# Nanobody variants against Solanum TFB5

A helical methionine, with an aspartate a turn or two away on either side, marked the site examined here on Solanum TFB5, a subunit of general transcription and DNA repair factor IIH.

Target sequence: MVNAVKGLYLSCDIPMTQFIINMNASLPQSQKFIIHVLDNTHLFVRSDMAGMIRSAISDFRDANTYEKPA

Starting nanobody: QWQLVESGGGLVQAGGSLRLSCTASGFAISRYVLGWYRQTAGNEREWVAAITRRGRTAYADSVKGRFTISRDNAKNTVYLQMNSLKPEDTAVYYCAALGRPSPYSSTYAVYWGQGTPVTVSS

Here is the predicted structure of the unmutated complex.
């Protein structure tokens, strides 16, 4: 019997959603936090990881710059 | 090899304060988002606070205004200042680091500490 897993929906733009999917894929199975990839802008993630994920999103956006070759 | 080691836990009366420290070895915290979690017996681990590489902080609603996360990259240490402690803050507190081990890698790593117990008595 499958028990409901506590989760939170995240709505992100496409690049951010791909960033989160790639981060999750690089983790060991026991540390994965994505319950469902709903589409390219919506994820359902473990609720106990949501705070760290939101902080990682904020961190990515702080470091995210549009860079062009010099 | 990597390691995160928490310290500063203990027994404290309600209304009191504690400062937790978590020192990393084997990697530099400067490349990582840092966070604190806590866990009580029989419950899922609960996120408490996080701090980005540039110092932006976030807190769980249950601790806002009472807890402060900070980082000192030169000492390779993240802190959790806990004020106005309540019995419901009793838990084992874990620090965690999430980030890329190398600036040239697309892979991510999560590191967890061993935990430090905090008991808040009424």
């Amino acid at each position: 019997m499958v028990n409901a897993v506590k989760g939170l929906y995240l709505s992100c733009d496409i690049p951010m959603t791909q960033f989160i999917i790639n981060m999750n894929a690089s983790l060991p199975q026991s540390q994965k936090f994505i319950i469902h990839v709903l589409d390219n802008t919506h994820l359902f993630v473990r609720s106990d990881m949501a705070g760290m994920i939101r902080s990682a999103i904020s961190d990515f956006r702080d470091a995210n710059t549009y860079e062009k070759p010099a | 090899q990597w390691q995160l080691v928490e310290s500063g836990g203990g027994l404290v009366q309600a209304g009191g304060s504690l400062r937790l420290s978590c020192t990393a070895s084997g990697f530099a915290i400067s490349r990582y988002v840092l966070g604190w979690y806590r866990q009580t017996a029989g419950n899922e681990r609960e996120w408490v606070a996080a701090i980005t590489r540039r110092g932006r902080t976030a807190y769980a609603d249950s601790v806002k205004g009472r807890f402060t996360i900070s980082r000192d990259n030169a000492k390779n240490t993240v802190y959790l200042q806990m004020n106005s402690l309540k019995p419901e803050d009793t838990a084992v507190y874990y620090c965690a680091a999430l980030g890329r081990p190398s600036p040239y890698s697309s892979t991510y790593a999560v590191y967890w500490g061993q935990g430090t117990p905090v008991t808040v008595s009424s």

That methionine, target M52, lay against binder V33 and Y37. The binder's CDR2 loop faced target D59 and D62, while CDR3 covered target F19, M23, S26 and L27. Numbering is sequential along each chain and follows no antibody scheme. All structures and binding effects below were computed, and none is an experimental finding. Each round edited the running best, initially the starting nanobody.

## Round 1

Binder V33 rested against target M52 and D59, and L34 grazed M52. The predicted consequence of V33→R with L34→I was weakened binding. The variant could not be placed reliably, perhaps because arginine was too long for the space beside the helix. Neither edit was kept.

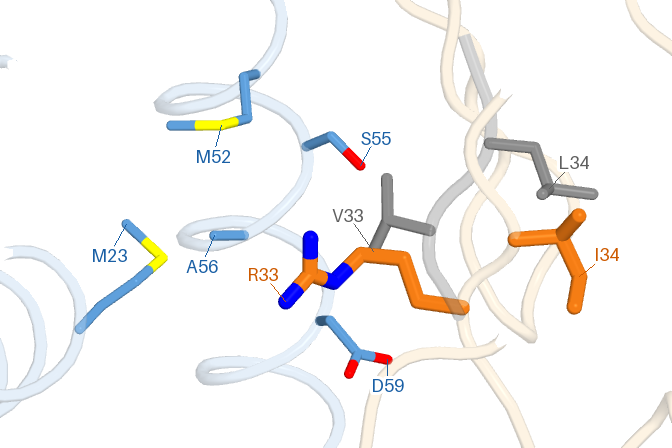
V33→R and L34→I near target M52 and D59, with old side chains gray, new ones orange and target residues blue. The close-ups each come from a single predicted structure, whose polar contacts are dashed; the text follows the consensus of the predictions, so the two can differ.

## Round 2

R53→Y replaced a salt bridge partner of target D59, and Y108→L replaced a ring lying on target F19 and M23. For this pair, modelled binding worsened, and both edits were dropped. No dependable complex emerged; losing the charge, the ring or both may have been responsible.

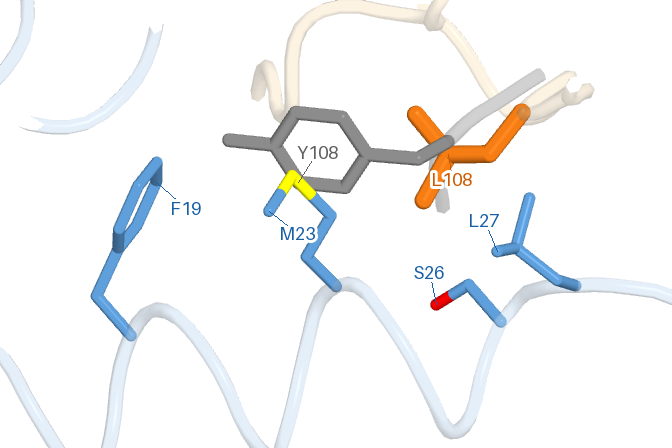
Y108→L beside target F19, M23, S26 and L27.

## Round 3

This variant combined R56→K with Y108→I. Binder R56 had hydrogen-bonded to target S58 and paired with D62, while Y108 covered target F19 and M23. Predicted verdict: an impaired binder, not retained. Its placement was uncertain. Lysine's shorter reach or isoleucine's smaller surface could have contributed.

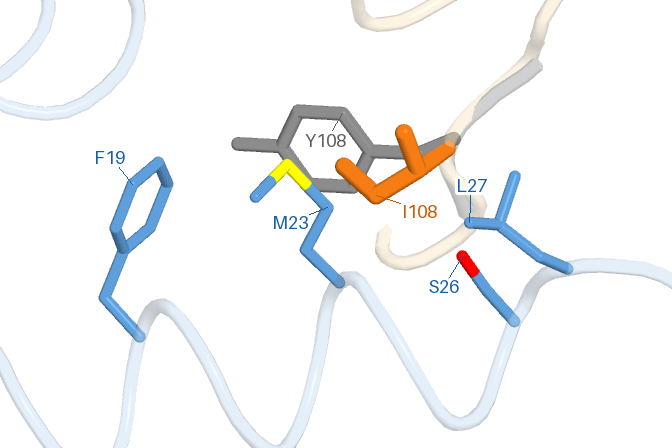
Y108→I laid onto the earlier design's pose, near target F19 and M23.

## Round 4

Binder T52 leaned on target D59, and Y108 on target F19 and M23. Given T52→S and Y108→W, expected binding was greatly improved, and this became the running best.

S52 hydrogen-bonded to target D59 and settled against S55, adding a backbone hydrogen bond there. Binder R54 gained a backbone bond to D59, and V33 traded target D59 for A56. W108 kept tyrosine's partners, including the backbone bond to target S26. Removing threonine's methyl may have let CDR2 sit closer, and the indole may have buried more nonpolar surface, but the effects were not separated.

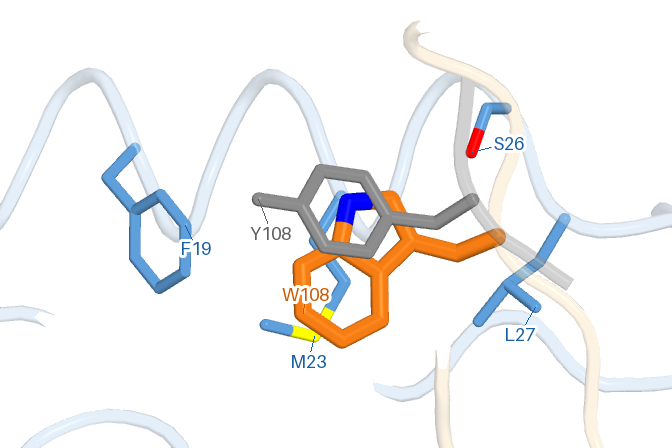
Y108→W beside target F19, M23, S26 and L27.

## Round 5

S52→H replaced the serine bonded to target S55 and D59, and T107→L changed a residue now only brushing target S26. The variant seemed, in prediction, to bind far less strongly than the running best and was discarded. It found no convincing pose, possibly because histidine crowded the helix.

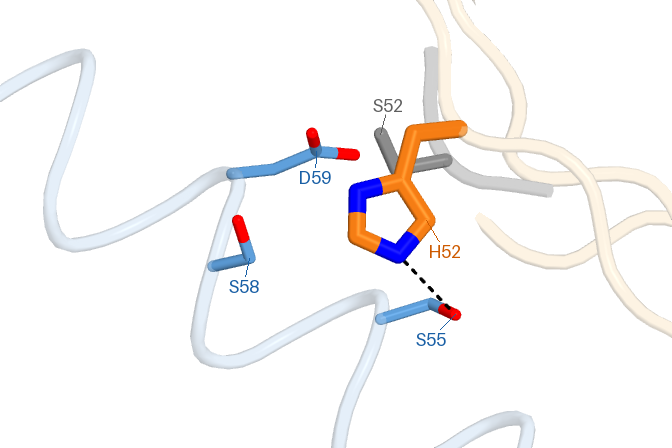
S52→H near target S55, S58 and D59.

## Round 6

Binder T107 skimmed target S26, and V110 made a backbone hydrogen bond with target Q31. Following T107→Q and V110→Q, computed binding was enhanced, and both edits were carried forward.

Q107 lay against target S26 and hydrogen-bonded to its backbone. Q110 kept the Q31 bond and reached target M49. Longer side chains plausibly spanned gaps that the short, branched ones had left.

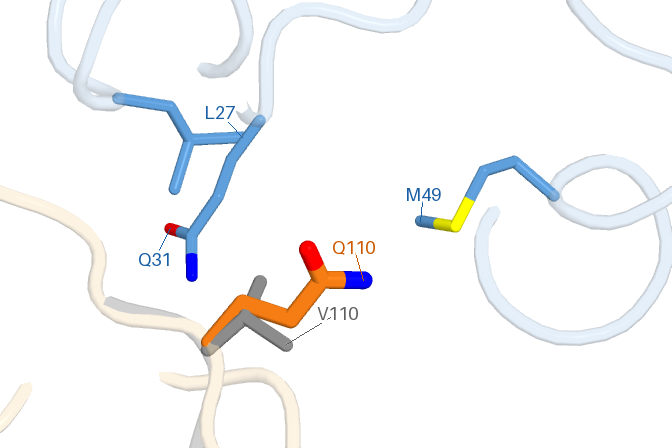
V110→Q near target L27, Q31 and M49.

## Round 7

Binder R54 contacted target D59 and D62, while W108 now nestled among target F19, M23, L27 and A56. The modelled consequence of R54→Y with W108→E was severely weakened binding, so neither stayed. No reliable structure resulted. Burying a carboxylate among nonpolar groups was probably costly, and removing a positive charge beside the aspartates may have added to that cost.

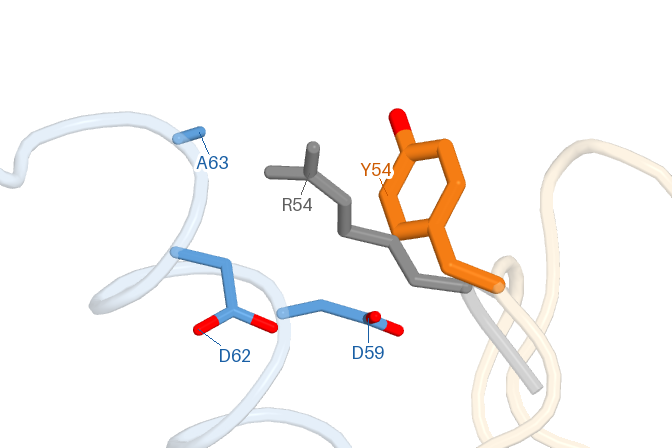
R54→Y laid onto the earlier design's pose, near target D59 and D62.

## Round 8

A96→F and S106→Q changed residues in marginal contact with target M52 and S26, respectively. For these edits, predicted binding worsened, and the running best stood.

F96 reached target M49 and M52, while Q106 stayed peripheral. Despite gains elsewhere, binder L98 lost target M52, S52 lost its packing against target S55, and Q110 lost its bond to target Q31. The added ring may have displaced neighbours that already fitted.

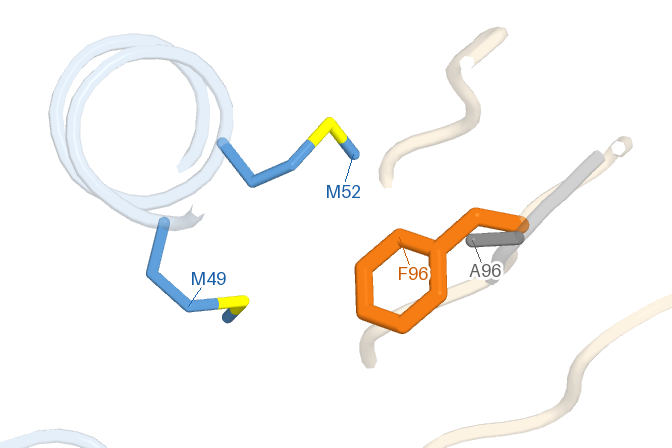
A96→F beside target M49 and M52.

## Round 9

This variant carried I51→S and R53→W. Binder I51 had scarcely met target S55, and R53 had rested on target D59 with a backbone hydrogen bond. Computed verdict: an impaired binder, set aside.

W53 kept those contacts and added a hydrogen bond to D59, and S51 remained marginal. Binder S52 lost its packing against target S55, but the contacts did not clearly explain the decline.

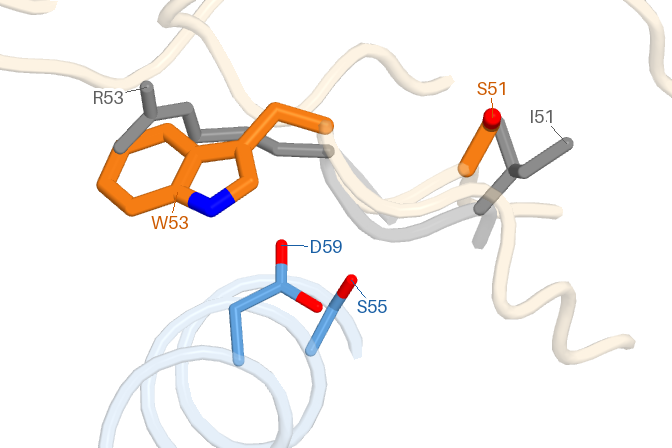
R53→W and I51→S near target S55 and D59.

## Round 10

Binder S52 hydrogen-bonded to target S55 and D59, and Q107 to target S26. Given the reversions S52→T and Q107→T, expected binding was greatly diminished, and neither was adopted.

T52 touched the same residues without those bonds, and T107 hardly reached S26. Binder R54 also lost its backbone bond to D59. The missing hydrogen bonds offered a likely reason, though each edit's share was unknown.

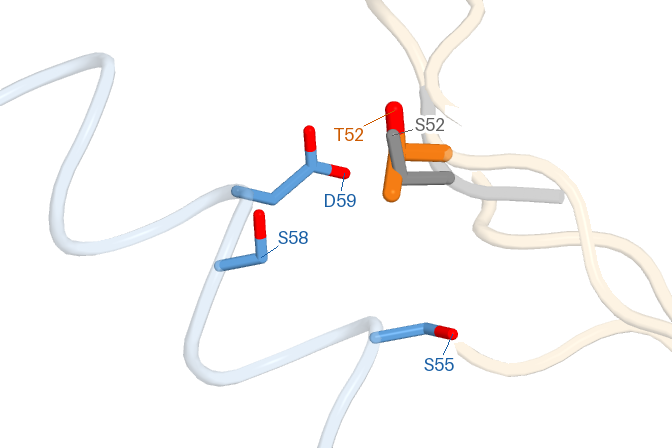
S52→T near target S55, S58 and D59.

## Round 11

V33→T altered a contact with target M52, S55 and A56, and W108→Y shrank the ring among target F19, M23, L27 and A56. As modelled, the variant seemed to bind much less strongly than the running best, which remained in place.

T33 kept valine's partners, but Y108 missed F19 and A56, and CDR2 packing loosened. Either the smaller ring or a hydroxyl in valine's largely nonpolar surroundings could have accounted for the loss.

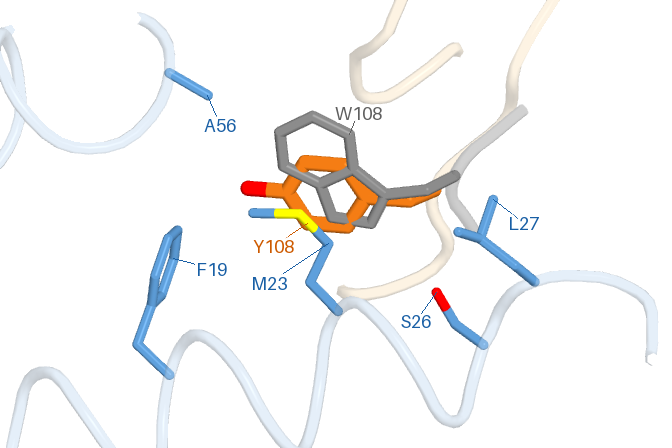
W108→Y among target F19, M23, L27 and A56.

## Round 12

Binder W108 occupied the same nonpolar patch, and Q110 met target Q31 and M49. Following W108→F and Q110→V, predicted binding was sharply reduced, and the pair was dropped. The binding geometry was unresolved. Both replacements were smaller, suggesting that hydrophobicity without sufficient reach served this surface poorly.

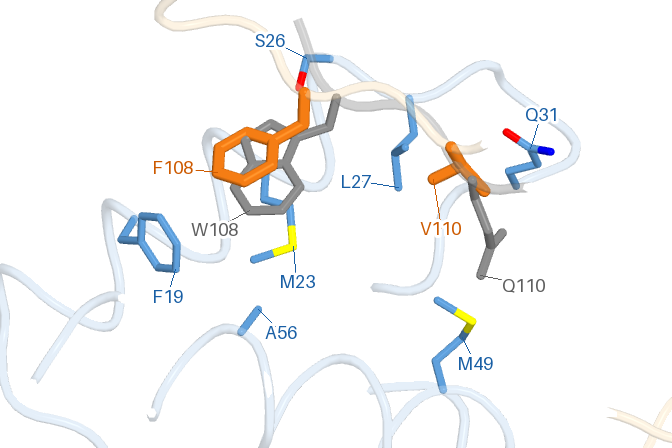
W108→F and Q110→V near target F19, M23, Q31 and M49.

## Round 13

Binder A58 had no consistent target partner, while Q110 contacted target Q31 and M49. The computed consequence of A58→D with Q110→L was strengthened binding, making this the running best.

D58 formed a salt bridge with the target's R54. L110 retained glutamine's contacts and added packing against Q31, although W108 lost target L27. The new charge pair, a better nonpolar match to M49, or both may have helped.

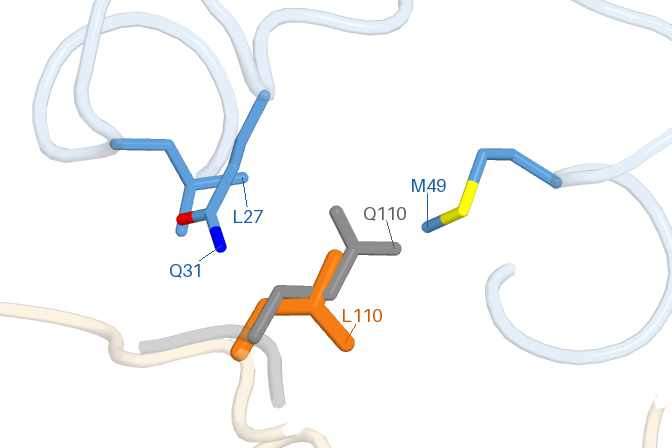
Q110→L near target L27, Q31 and M49.

## Round 14

Y104→W changed a residue without a stable target contact, and S106→I one that grazed target S26. Here, predicted binding held about level, and the running best was unchanged. Neither replacement gained a partner, consistent with peripheral positions. Binder Q107 lost its hold on S26 at no evident cost, hinting that this contact was dispensable.

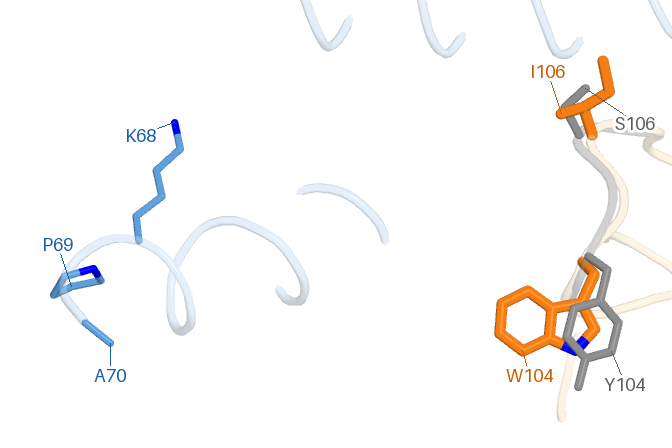
S106→I and Y104→W with target K68, P69 and A70.

## Round 15

S52→T and Q107→T recurred on the updated running best, again replacing residues bonded to target S55, D59 and S26. Modelled verdict: an impaired binder, not kept.

T52 only leaned on D59, and T107 had little contact with S26. Binder R54 exchanged its backbone bond with target D59 for a bond to the backbone of D62. As in round 10, the extra methyl at binder position 52 may have shifted CDR2.

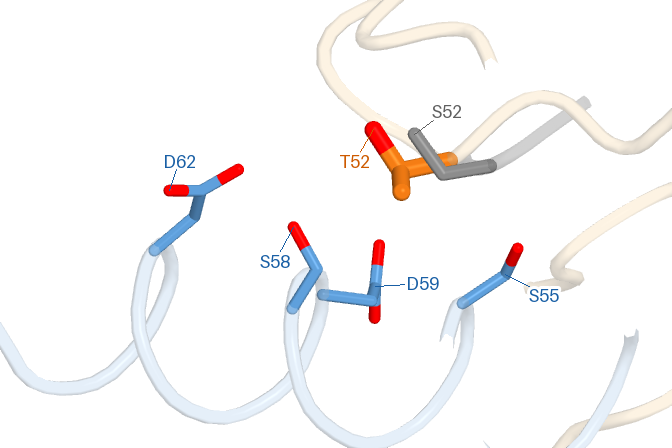
S52→T near target S55, S58, D59 and D62.

## Round 16

Binder I51 only brushed target S55, and Y104 had no lasting partner. Given I51→A and Y104→M, expected binding was essentially unaltered, and the edits were not carried forward. Both positions remained peripheral, which probably explained the tolerance, while binder W47 gained contact with target M52.

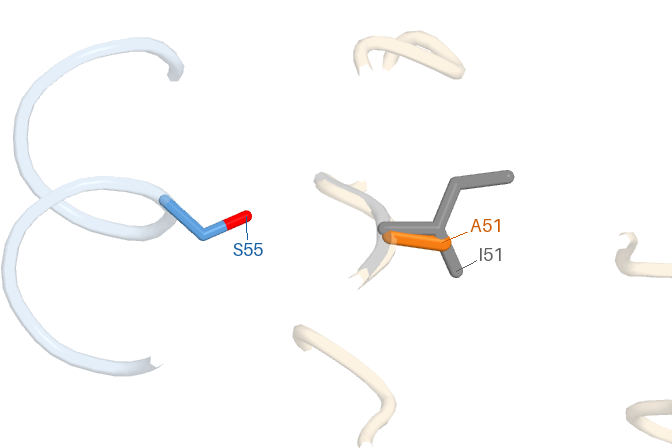
I51→A near target S55.

## Round 17

R56→E reversed a charge paired with target D62, and R100→Y changed a residue with no regular target contact. The variant seemed by computation to bind less strongly than the running best and was set aside.

E56 hydrogen-bonded to target S58, Y100 found no partner, and binder S52 lost its bond to target D59. Replacing a salt bridge with like charges was a plausible cause.

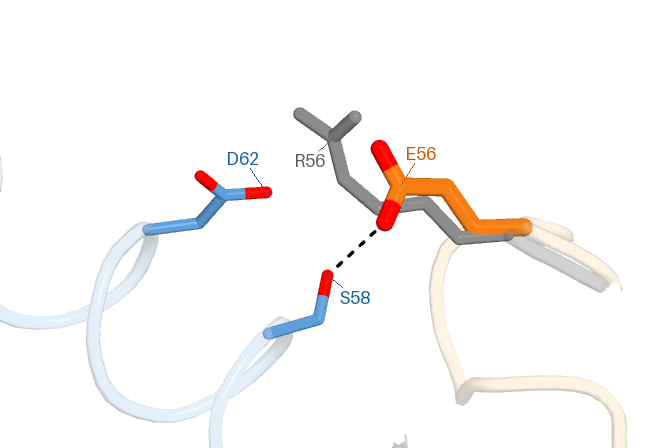
R56→E near target S58 and D62.

## Round 18

Binder L98 bridged target M23 and M52, and L110 lay against target Q31 and M49. Following L98→T and L110→E, modelled binding was greatly reduced, and both were discarded. No trustworthy arrangement emerged. A short polar residue and a carboxylate probably suited the methionine-rich surface poorly.

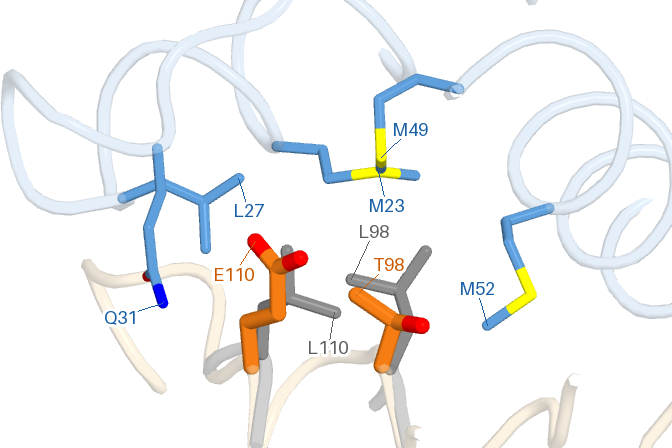
L98→T and L110→E laid onto the earlier design's pose, near target M23, Q31, M49 and M52.

## Round 19

Binder W108 covered target F19 and M23, and L110 met target Q31 and M49. The predicted consequence of W108→K with L110→T was much weaker binding, and neither was kept. The complex was poorly defined, plausibly because both edits removed nonpolar surface and lysine brought an unpaired charge.

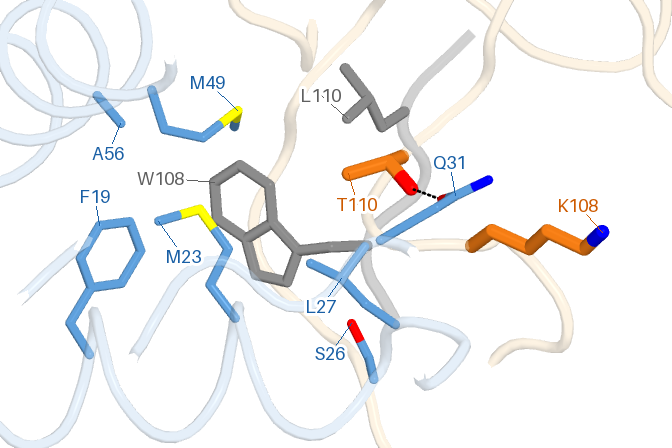
L110→T and W108→K near target F19, M23, Q31 and M49.

## The overall best

The round 13 design ranked highest, with a confidently modelled interface and far better predicted binding than the start. It carried T52→S, A58→D, T107→Q, Y108→W and V110→L.

Final sequence: QWQLVESGGGLVQAGGSLRLSCTASGFAISRYVLGWYRQTAGNEREWVAAISRRGRTDYADSVKGRFTISRDNAKNTVYLQMNSLKPEDTAVYYCAALGRPSPYSSQWALYWGQGTPVTVSS

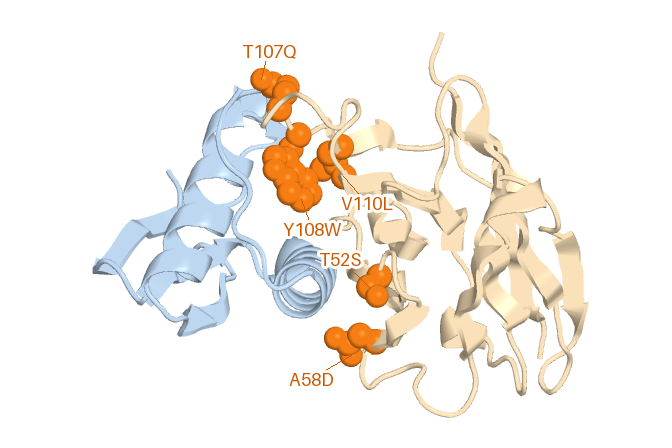
The whole final complex, with the target pale blue, the binder pale orange and side chains that differ from the start as orange spheres.

## What the target wants

Because edits came in pairs, preferences at single positions remained inferences. On the nonpolar side, the predictions favored tryptophan at binder position 108 over target F19 and M23, and leucine at 110 reaching target Q31 and M49, where glutamine also served. Binder V33 and L98 supplied aliphatic cover for target M52. Framework Y37 and W47 lay beside target D48 but were never varied.

On the polar side, the predictions favored a small hydrogen-bonding serine at binder position 52 against target S55 and D59, arginines at 53, 54 and 56 facing target D59 and D62, and aspartate at 58 opposite the target's R54. Glutamine at 107 reached target S26, though its contribution was less certain. Binder positions 51, 104 and 106 tolerated some change.

The predictions disfavored variants with extra bulk at binder positions 33, 52 or 96, smaller or charged residues at 108, short or acidic residues at 110, threonine at 33 or 98, or loss of the CDR2 arginines facing the target's aspartates.